# Reading a nanobody interface, edit by edit

The target is a nucleotidyltransferase family protein from Longimicrobium sp.; enzymes of this broad family transfer nucleotide-derived groups onto other molecules. The binder is a nanobody, a single antibody domain that usually grips its target with three loops, CDR1 to CDR3. Residues are numbered sequentially along each chain, not by an antibody scheme.

Target sequence: MIVGIVLAAGLSRRMGEPKAFLRAGEGTFLDRVVHALGAACDRVIVVTGPDDQPAAHDIREAATRLGASVAINPDRGSPQLRSLQAGLAAVPPETRAVIACPVDIPDVTPDLALQLARVFSESGAPVVLPSRAGKHGHPVLFARSVFAELARTDLPEGARTVVHAHLGELREVPVDALPADVDTPADYRRWREAACPSG

Starting nanobody: QVQLVEYGGGSVQAGGYLRLSCVASGSFSSIIIMGWYRQAPGKERELVASILVNGYTYYADSVKGRFTISRDNAKNTVYLQMNSLKPEDTAVYYCAAKRFRGDPRYYWGQGTQVTVSS

The nanobody sits on a mixed surface of the target. One helical stretch offers D31, V34, H35, G38 and A39, with L66 nearby as a greasy spot. Beside it run the loop residues C41 and D42, the strand residues R43 and V44, and the small loop residues G67 and A68. A separate patch, T109, P110 and L114, lies under CDR2 and the framework. In the starting model, the binder's I32 and I33 (CDR1) cover L66, H35 and G38; S50, L52, N54, Y56 and Y58 (CDR2) reach H35, D31, R32 and the T109–P110 patch; and K98, F100, P104 and Y106 (CDR3) line the stretch from G38 to V44.

Every structure here is modelled, and every gain, loss or neutral effect is a computational estimate, not a measurement. Each design below edits the current lead, the best design so far.

Design 1 makes one edit in CDR3, F100→L. On this prediction, F100→L would make binding stronger. In the starting model, the binder's F100 packs against target G38, V44 and G67, and its backbone hydrogen-bonds to R43. L100 keeps G38 and V44 but gives up the other two contacts, while the neighboring R101 now covers G67. A smaller side chain that is still greasy probably suits this apolar spot. L100 is carried forward.

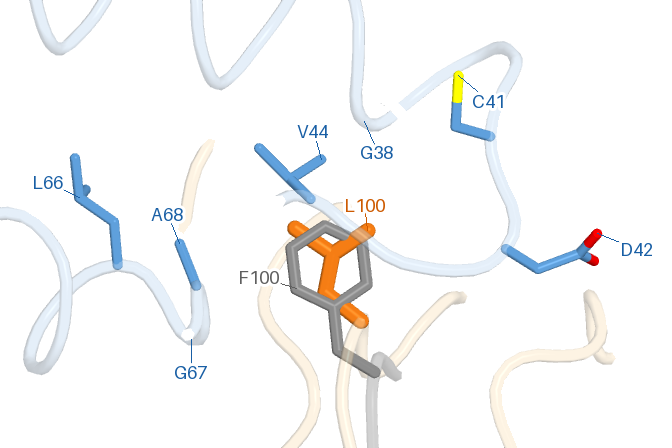
F100→L in close-up, with the old binder side chain in gray, the new one in orange and target residues, including G38, V44 and G67, in blue. In every panel, a dashed line is a polar contact in that particular model; the text follows the consensus of the predictions, so the two can differ.

Design 2 combines I33→Q in CDR1, G55→R in CDR2 and G102→E in CDR3. Owing to this trio, the modelled complex weakens greatly, and no trustworthy pose remains. Before the edits, I33 packs on target H35 and G38, G55 has no steady partner, and G102 only grazes R43. Swapping greasy I33 for a polar side chain is a plausible cause, but three edits at once cannot be separated. The current lead stays.

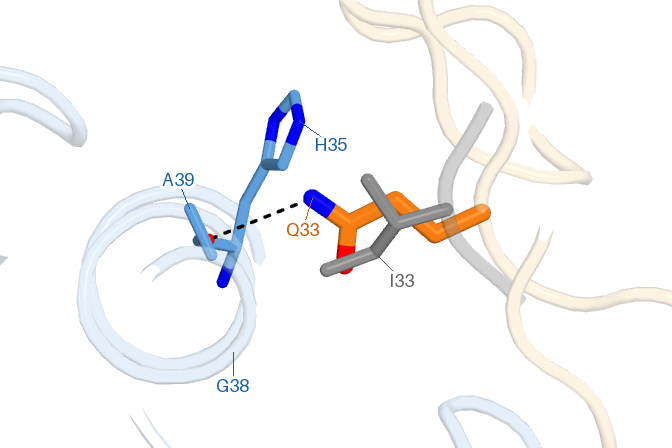
I33→Q in close-up, near target residues H35, G38 and A39.

Design 3 pairs two CDR2 edits, G55→E and Y58→Q. For binding to the target, the pair is predicted to be severely detrimental. Y58 is the busier position: its aromatic ring packs on target T109, P110 and D111, whereas G55 touches nothing steadily. The model finds no reliable pose for the variant. Glutamine has no ring to lay on that patch, which may matter, though E55 could share the blame. The current lead stays.

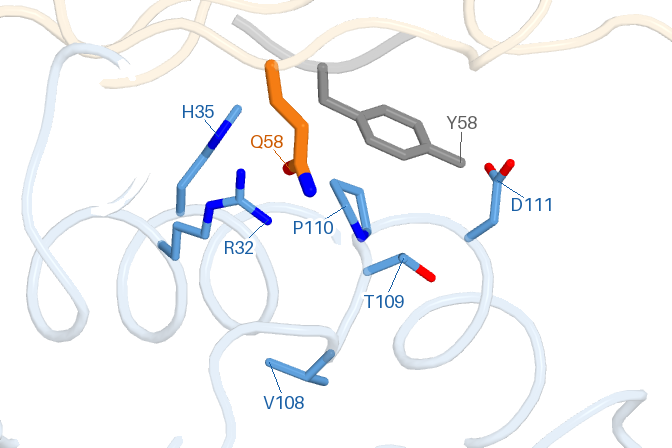
Y58→Q in close-up, with target residues T109, P110 and D111 among those drawn.

Design 4 makes one edit in CDR2, Y56→T. On this prediction, Y56→T would make binding much stronger. The contacts do not explain why. Y56 hydrogen-bonds to target R32 and packs on R32 and H35; T56 merely brushes E26, G27, D31, R32 and H35. The lesson is that a longer contact list does not guarantee a better predicted binder. T56 joins L100 in the lead.

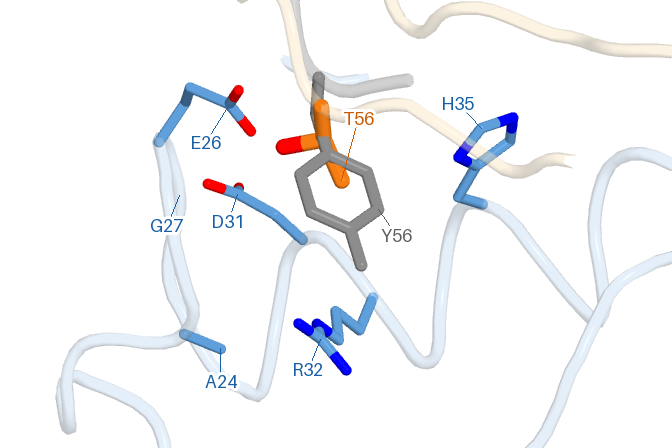
Y56→T in close-up, with target residues D31, R32 and H35 among those drawn.

Design 5 pairs S30→G in CDR1 with R101→Q in CDR3. Owing to the pair, the modelled complex strengthens. Position 30 has no steady target contact before or after. R101 packs on target G67 and its side chain hydrogen-bonds to the backbone of A68; Q101 keeps the packing but loses that bond. The contacts therefore leave the gain unexplained, and neither edit can claim it. Both are carried forward.

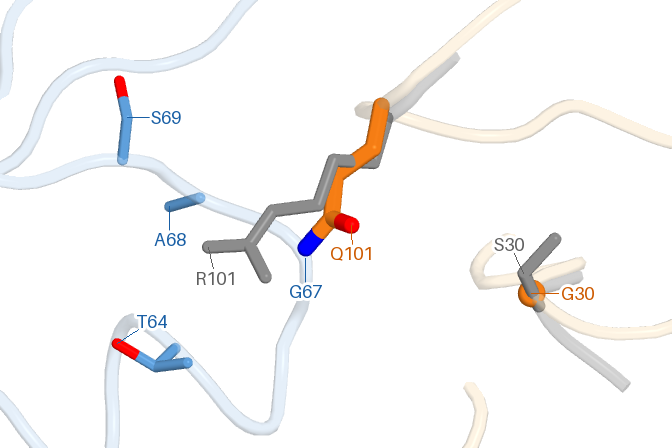
R101→Q and S30→G in close-up, with target residues G67 and A68 among those drawn.

Design 6 combines I51→L and Y58→V in CDR2 with G102→Q in CDR3. For binding to the target, the trio is predicted to be severely detrimental. In the lead, I51 lightly touches target H35, Y58 packs on T109, P110 and D111, and the backbone of G102 hydrogen-bonds to R43. No dependable pose survives. Valine is greasy but much smaller than tyrosine and has no ring, so it may cover the patch poorly; the other edits may contribute. The current lead stays.

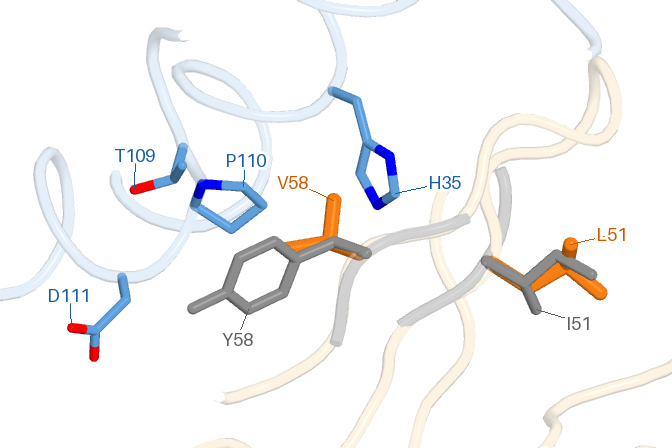
Y58→V and I51→L laid onto the earlier design's pose, near target residues H35, T109, P110 and D111.

Design 7 pairs S50→R in CDR2 with R99→K in CDR3. On this prediction, the pair would make binding much weaker. S50 is small and hydrogen-bonds to target H35, while R99 only skims D42. The model cannot place the variant with confidence. R99→K preserves the positive charge, whereas S50→R puts a long, charged side chain where a small one sat, so S50→R is the likelier problem, though untested alone. The current lead stays.

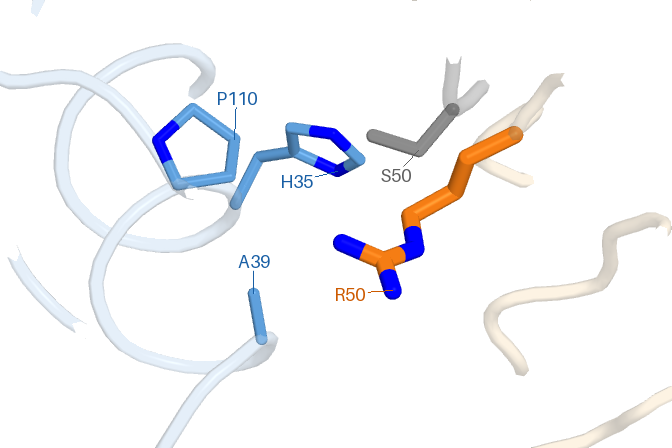
S50→R in close-up, near target residues H35, A39 and P110.

Design 8 tries I33→Q by itself in CDR1. Owing to I33→Q, the modelled complex weakens greatly. I33 packs on target H35 and G38, and with Q33 the pose is again unreliable. This single edit shows that glutamine at position 33 is enough to cause a large predicted loss, probably because a polar side chain replaces a greasy one. The current lead stays.

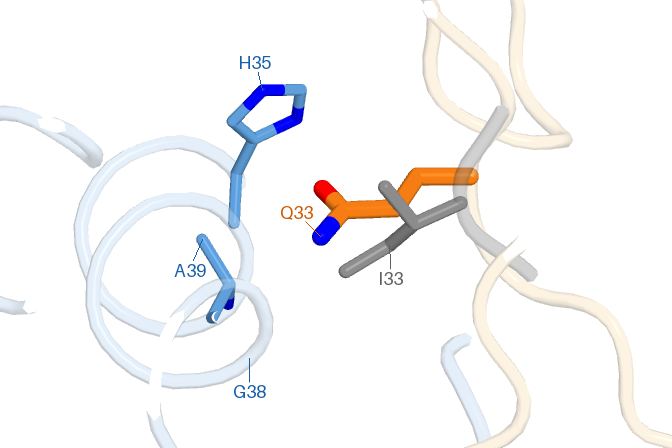
I33→Q as a single edit in close-up, near target residues H35, G38 and A39.

Design 9 combines I32→F and I33→L in CDR1 with Q101→W in CDR3. For binding to the target, the trio is predicted to be detrimental. F32 leaves target L66 and G67 for V34 and G38, and L33 trades H35 and G38 for A39. W101 loses its packing on G67 and just grazes R43. Elsewhere, L52 no longer packs on D31 or L66, nor Y58 on D111. The lost contacts fit the result, but no single edit is isolated. The current lead stays.

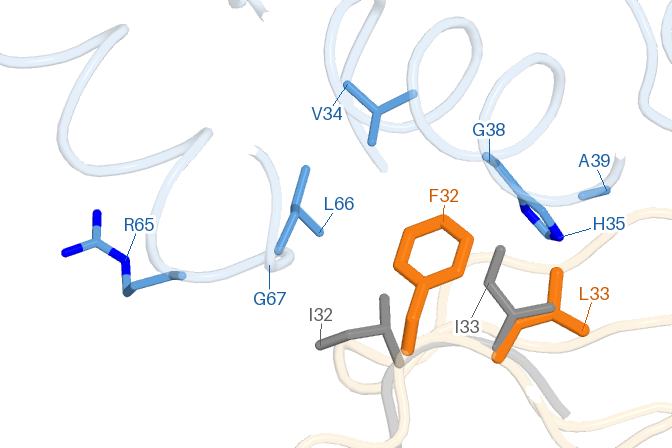
I32→F and I33→L in close-up, with target residues V34, G38, A39 and L66 among those drawn.

Design 10 combines I32→S in CDR1 with R99→N and P104→Y in CDR3. On this prediction, the trio would make binding much weaker. S32 swaps packing on target L66 and G67 for a side-chain hydrogen bond to the backbone of L66. N99 skims D42 as R99 did. Y104 holds D42 and R43 and adds M1, yet the backbone bond from G102 to R43 disappears. Losing greasy cover at position 32 may contribute. The current lead stays.

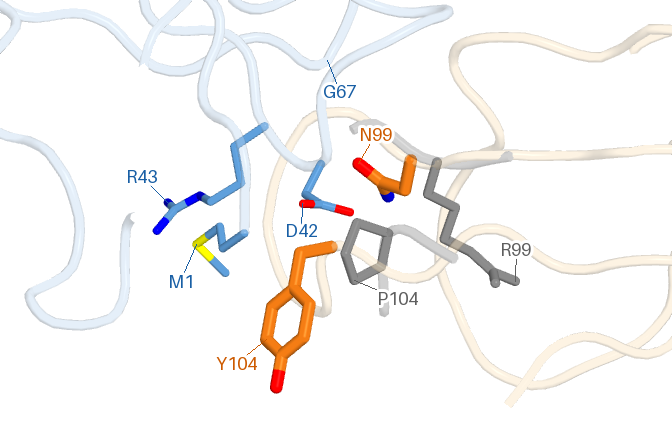
P104→Y and R99→N in close-up, near target residues M1, D42, R43 and G67.

Design 11 tries I33→L alone in CDR1. Owing to I33→L, the modelled complex weakens. L33 still packs on target H35 but exchanges G38 for A39. Both side chains are greasy and similar in size, so the change of shape may be what costs here, and the loss is smaller than with glutamine. The current lead stays.

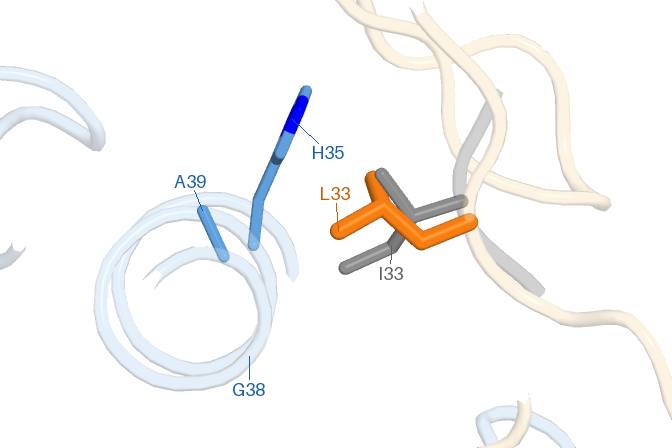
I33→L as a single edit in close-up, near target residues H35, G38 and A39.

Design 12 makes one edit in CDR3, P104→H. For binding to the target, P104→H is predicted to be severely detrimental. P104 packs on target D42 and R43; H104 has no steady contact, and the backbone bond from G102 to R43 goes too. The loss of both contacts near R43 is a likely reason. The current lead stays.

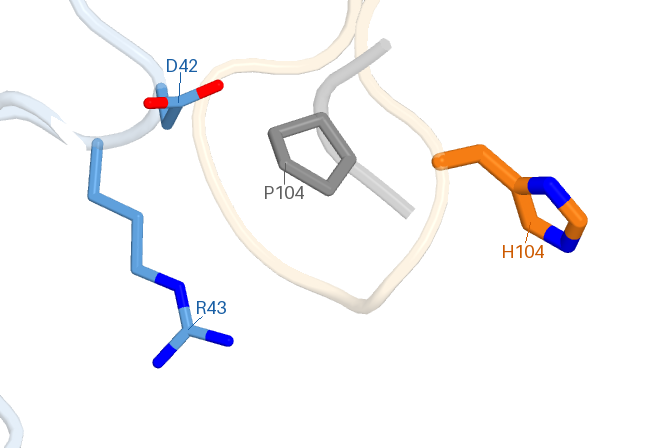
P104→H in close-up, near target residues D42 and R43.

Design 13 pairs two CDR2 edits, I51→D and Y58→F. On this prediction, the pair would make binding weaker. D51 still only brushes target H35, and F58 still packs on T109, P110 and D111. The contacts are unchanged, so they do not explain the loss. F58 keeps the ring but lacks tyrosine's hydroxyl, and D51 adds a negative charge; either could matter. The current lead stays.

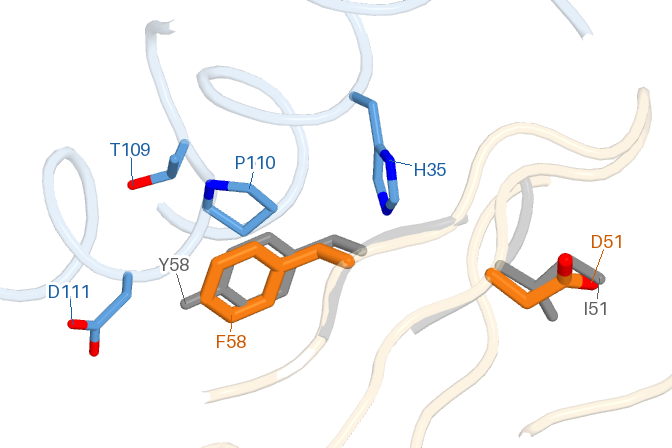
Y58→F and I51→D in close-up, near target residues H35, T109, P110 and D111.

Design 14 combines I32→F and I33→L in CDR1 with V53→G in CDR2. Owing to this trio, the modelled complex strengthens. The CDR1 contacts match design 9: F32 on target V34 and G38, L33 on A39, with the same losses at L52 and Y58. V53 had only grazed L66, and G53 touches nothing steadily. The two designs differ in W101 and G53, so the contrast must come from one or both of these. All three edits are carried forward.

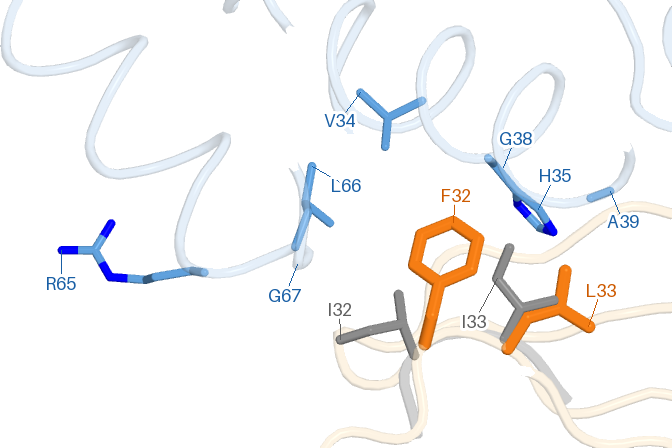
I32→F and I33→L, here alongside V53→G, in close-up with target residues V34, G38 and A39 among those drawn.

Design 15 makes one edit in CDR2, L52→A. For binding to the target, L52→A is predicted to be detrimental. A52 still packs on target H35, and F32 and T56 now pack there as well. The contact list alone would not foretell a loss; alanine's smaller greasy surface may be the cost. The current lead stays.

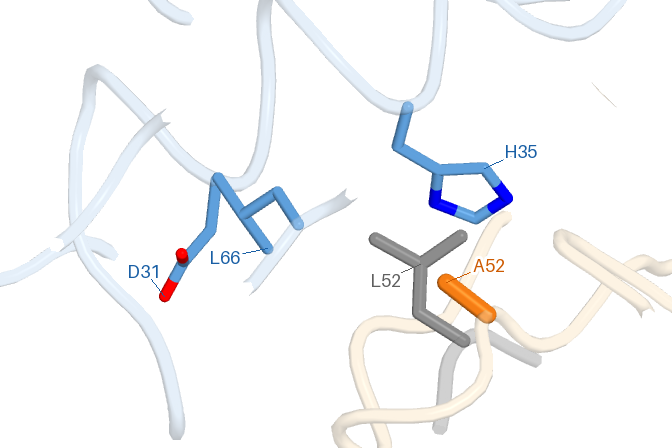
L52→A in close-up, near target residues D31, H35 and L66.

Design 16 pairs L52→Y with G55→S, both in CDR2. On this prediction, the pair would make binding weaker. Y52 packs on target H35 and L66 and its side chain hydrogen-bonds to the backbone of L66, while S55 packs on E26. But F32 loses V34 and G38, and N54 loses its hydrogen bond to D31. New contacts gained at the expense of established ones may be a poor trade. The current lead stays.

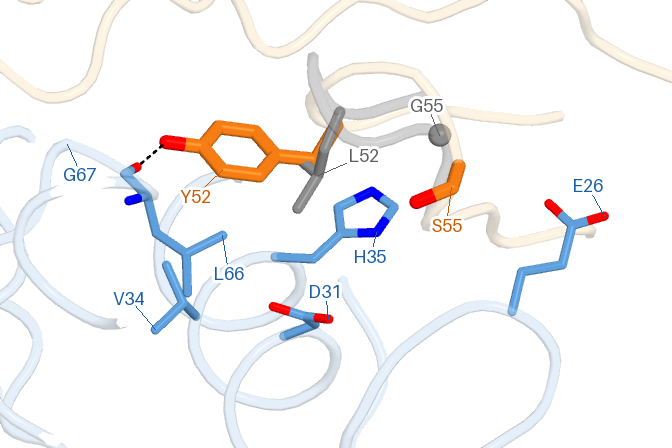
L52→Y and G55→S in close-up, with target residues E26, D31, H35 and L66 among those drawn.

Design 17 makes one edit in CDR3, L100→H. Owing to L100→H, the modelled complex weakens greatly. L100 packs on target G38, V44 and G67, and no credible pose remains with H100. A polar ring is probably a poor replacement for a greasy side chain in this spot. The current lead stays.

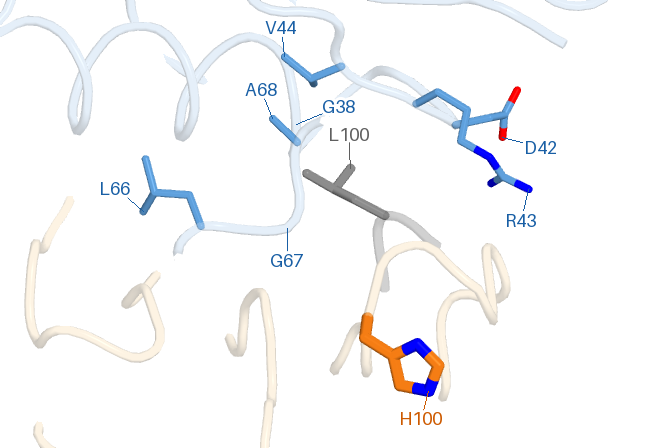
L100→H laid onto the earlier design's pose, with target residues G38, V44 and G67 among those drawn.

The overall best is therefore design 14, predicted to bind far better than the starting nanobody. It carries S30→G, I32→F, I33→L, V53→G, Y56→T, F100→L and R101→Q.

Final nanobody: QVQLVEYGGGSVQAGGYLRLSCVASGSFSGIFLMGWYRQAPGKERELVASILGNGTTYYADSVKGRFTISRDNAKNTVYLQMNSLKPEDTAVYYCAAKRLQGDPRYYWGQGTQVTVSS

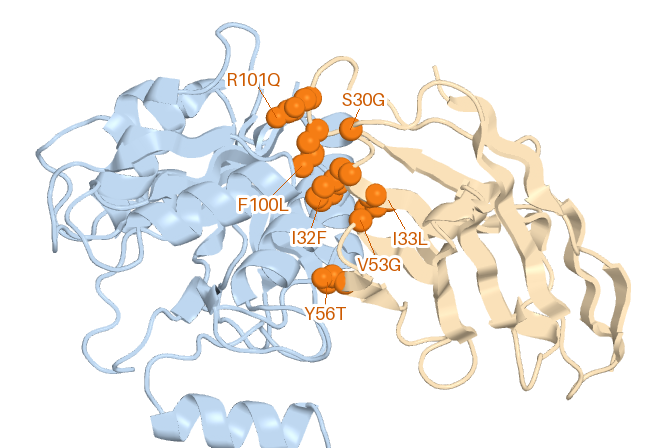
The whole final complex, with the target in pale blue, the binder in pale orange and the side chains that differ from the start as orange spheres.

What does this target want from a binder? The predictions favor a greasy CDR1 over the helix: F32 against target V34 and G38, and L33 against A39. Position 33 should not be glutamine, and leucine there is favored only in the company of F32 and G53, since alone it lowers the prediction.

In CDR2, the predictions favor small S50, bonded to H35, and leucine at 52, since alanine does worse, as does tyrosine when paired with S55. N54 bonds to D31, and a slim T56 is preferred to tyrosine. Y58 is best kept on T109 and P110: glutamine, valine and phenylalanine all appear in weaker designs, though never alone.

In CDR3, position 100 wants a greasy side chain, leucine over phenylalanine, and not histidine. P104 is best kept, with histidine clearly disfavored and tyrosine doubtful because it came with other edits. Q101 bonds to the backbone of G67, and the backbone of G102 bonds to R43. K98 and Y106 bond to the backbones of C41 and A39, L47 packs on P110 and L114, and E44 forms a salt bridge with R118; these four were never varied, so their importance is only inferred. Above all, the predictions favor judging edits in combination, because the same change can fare differently in different company.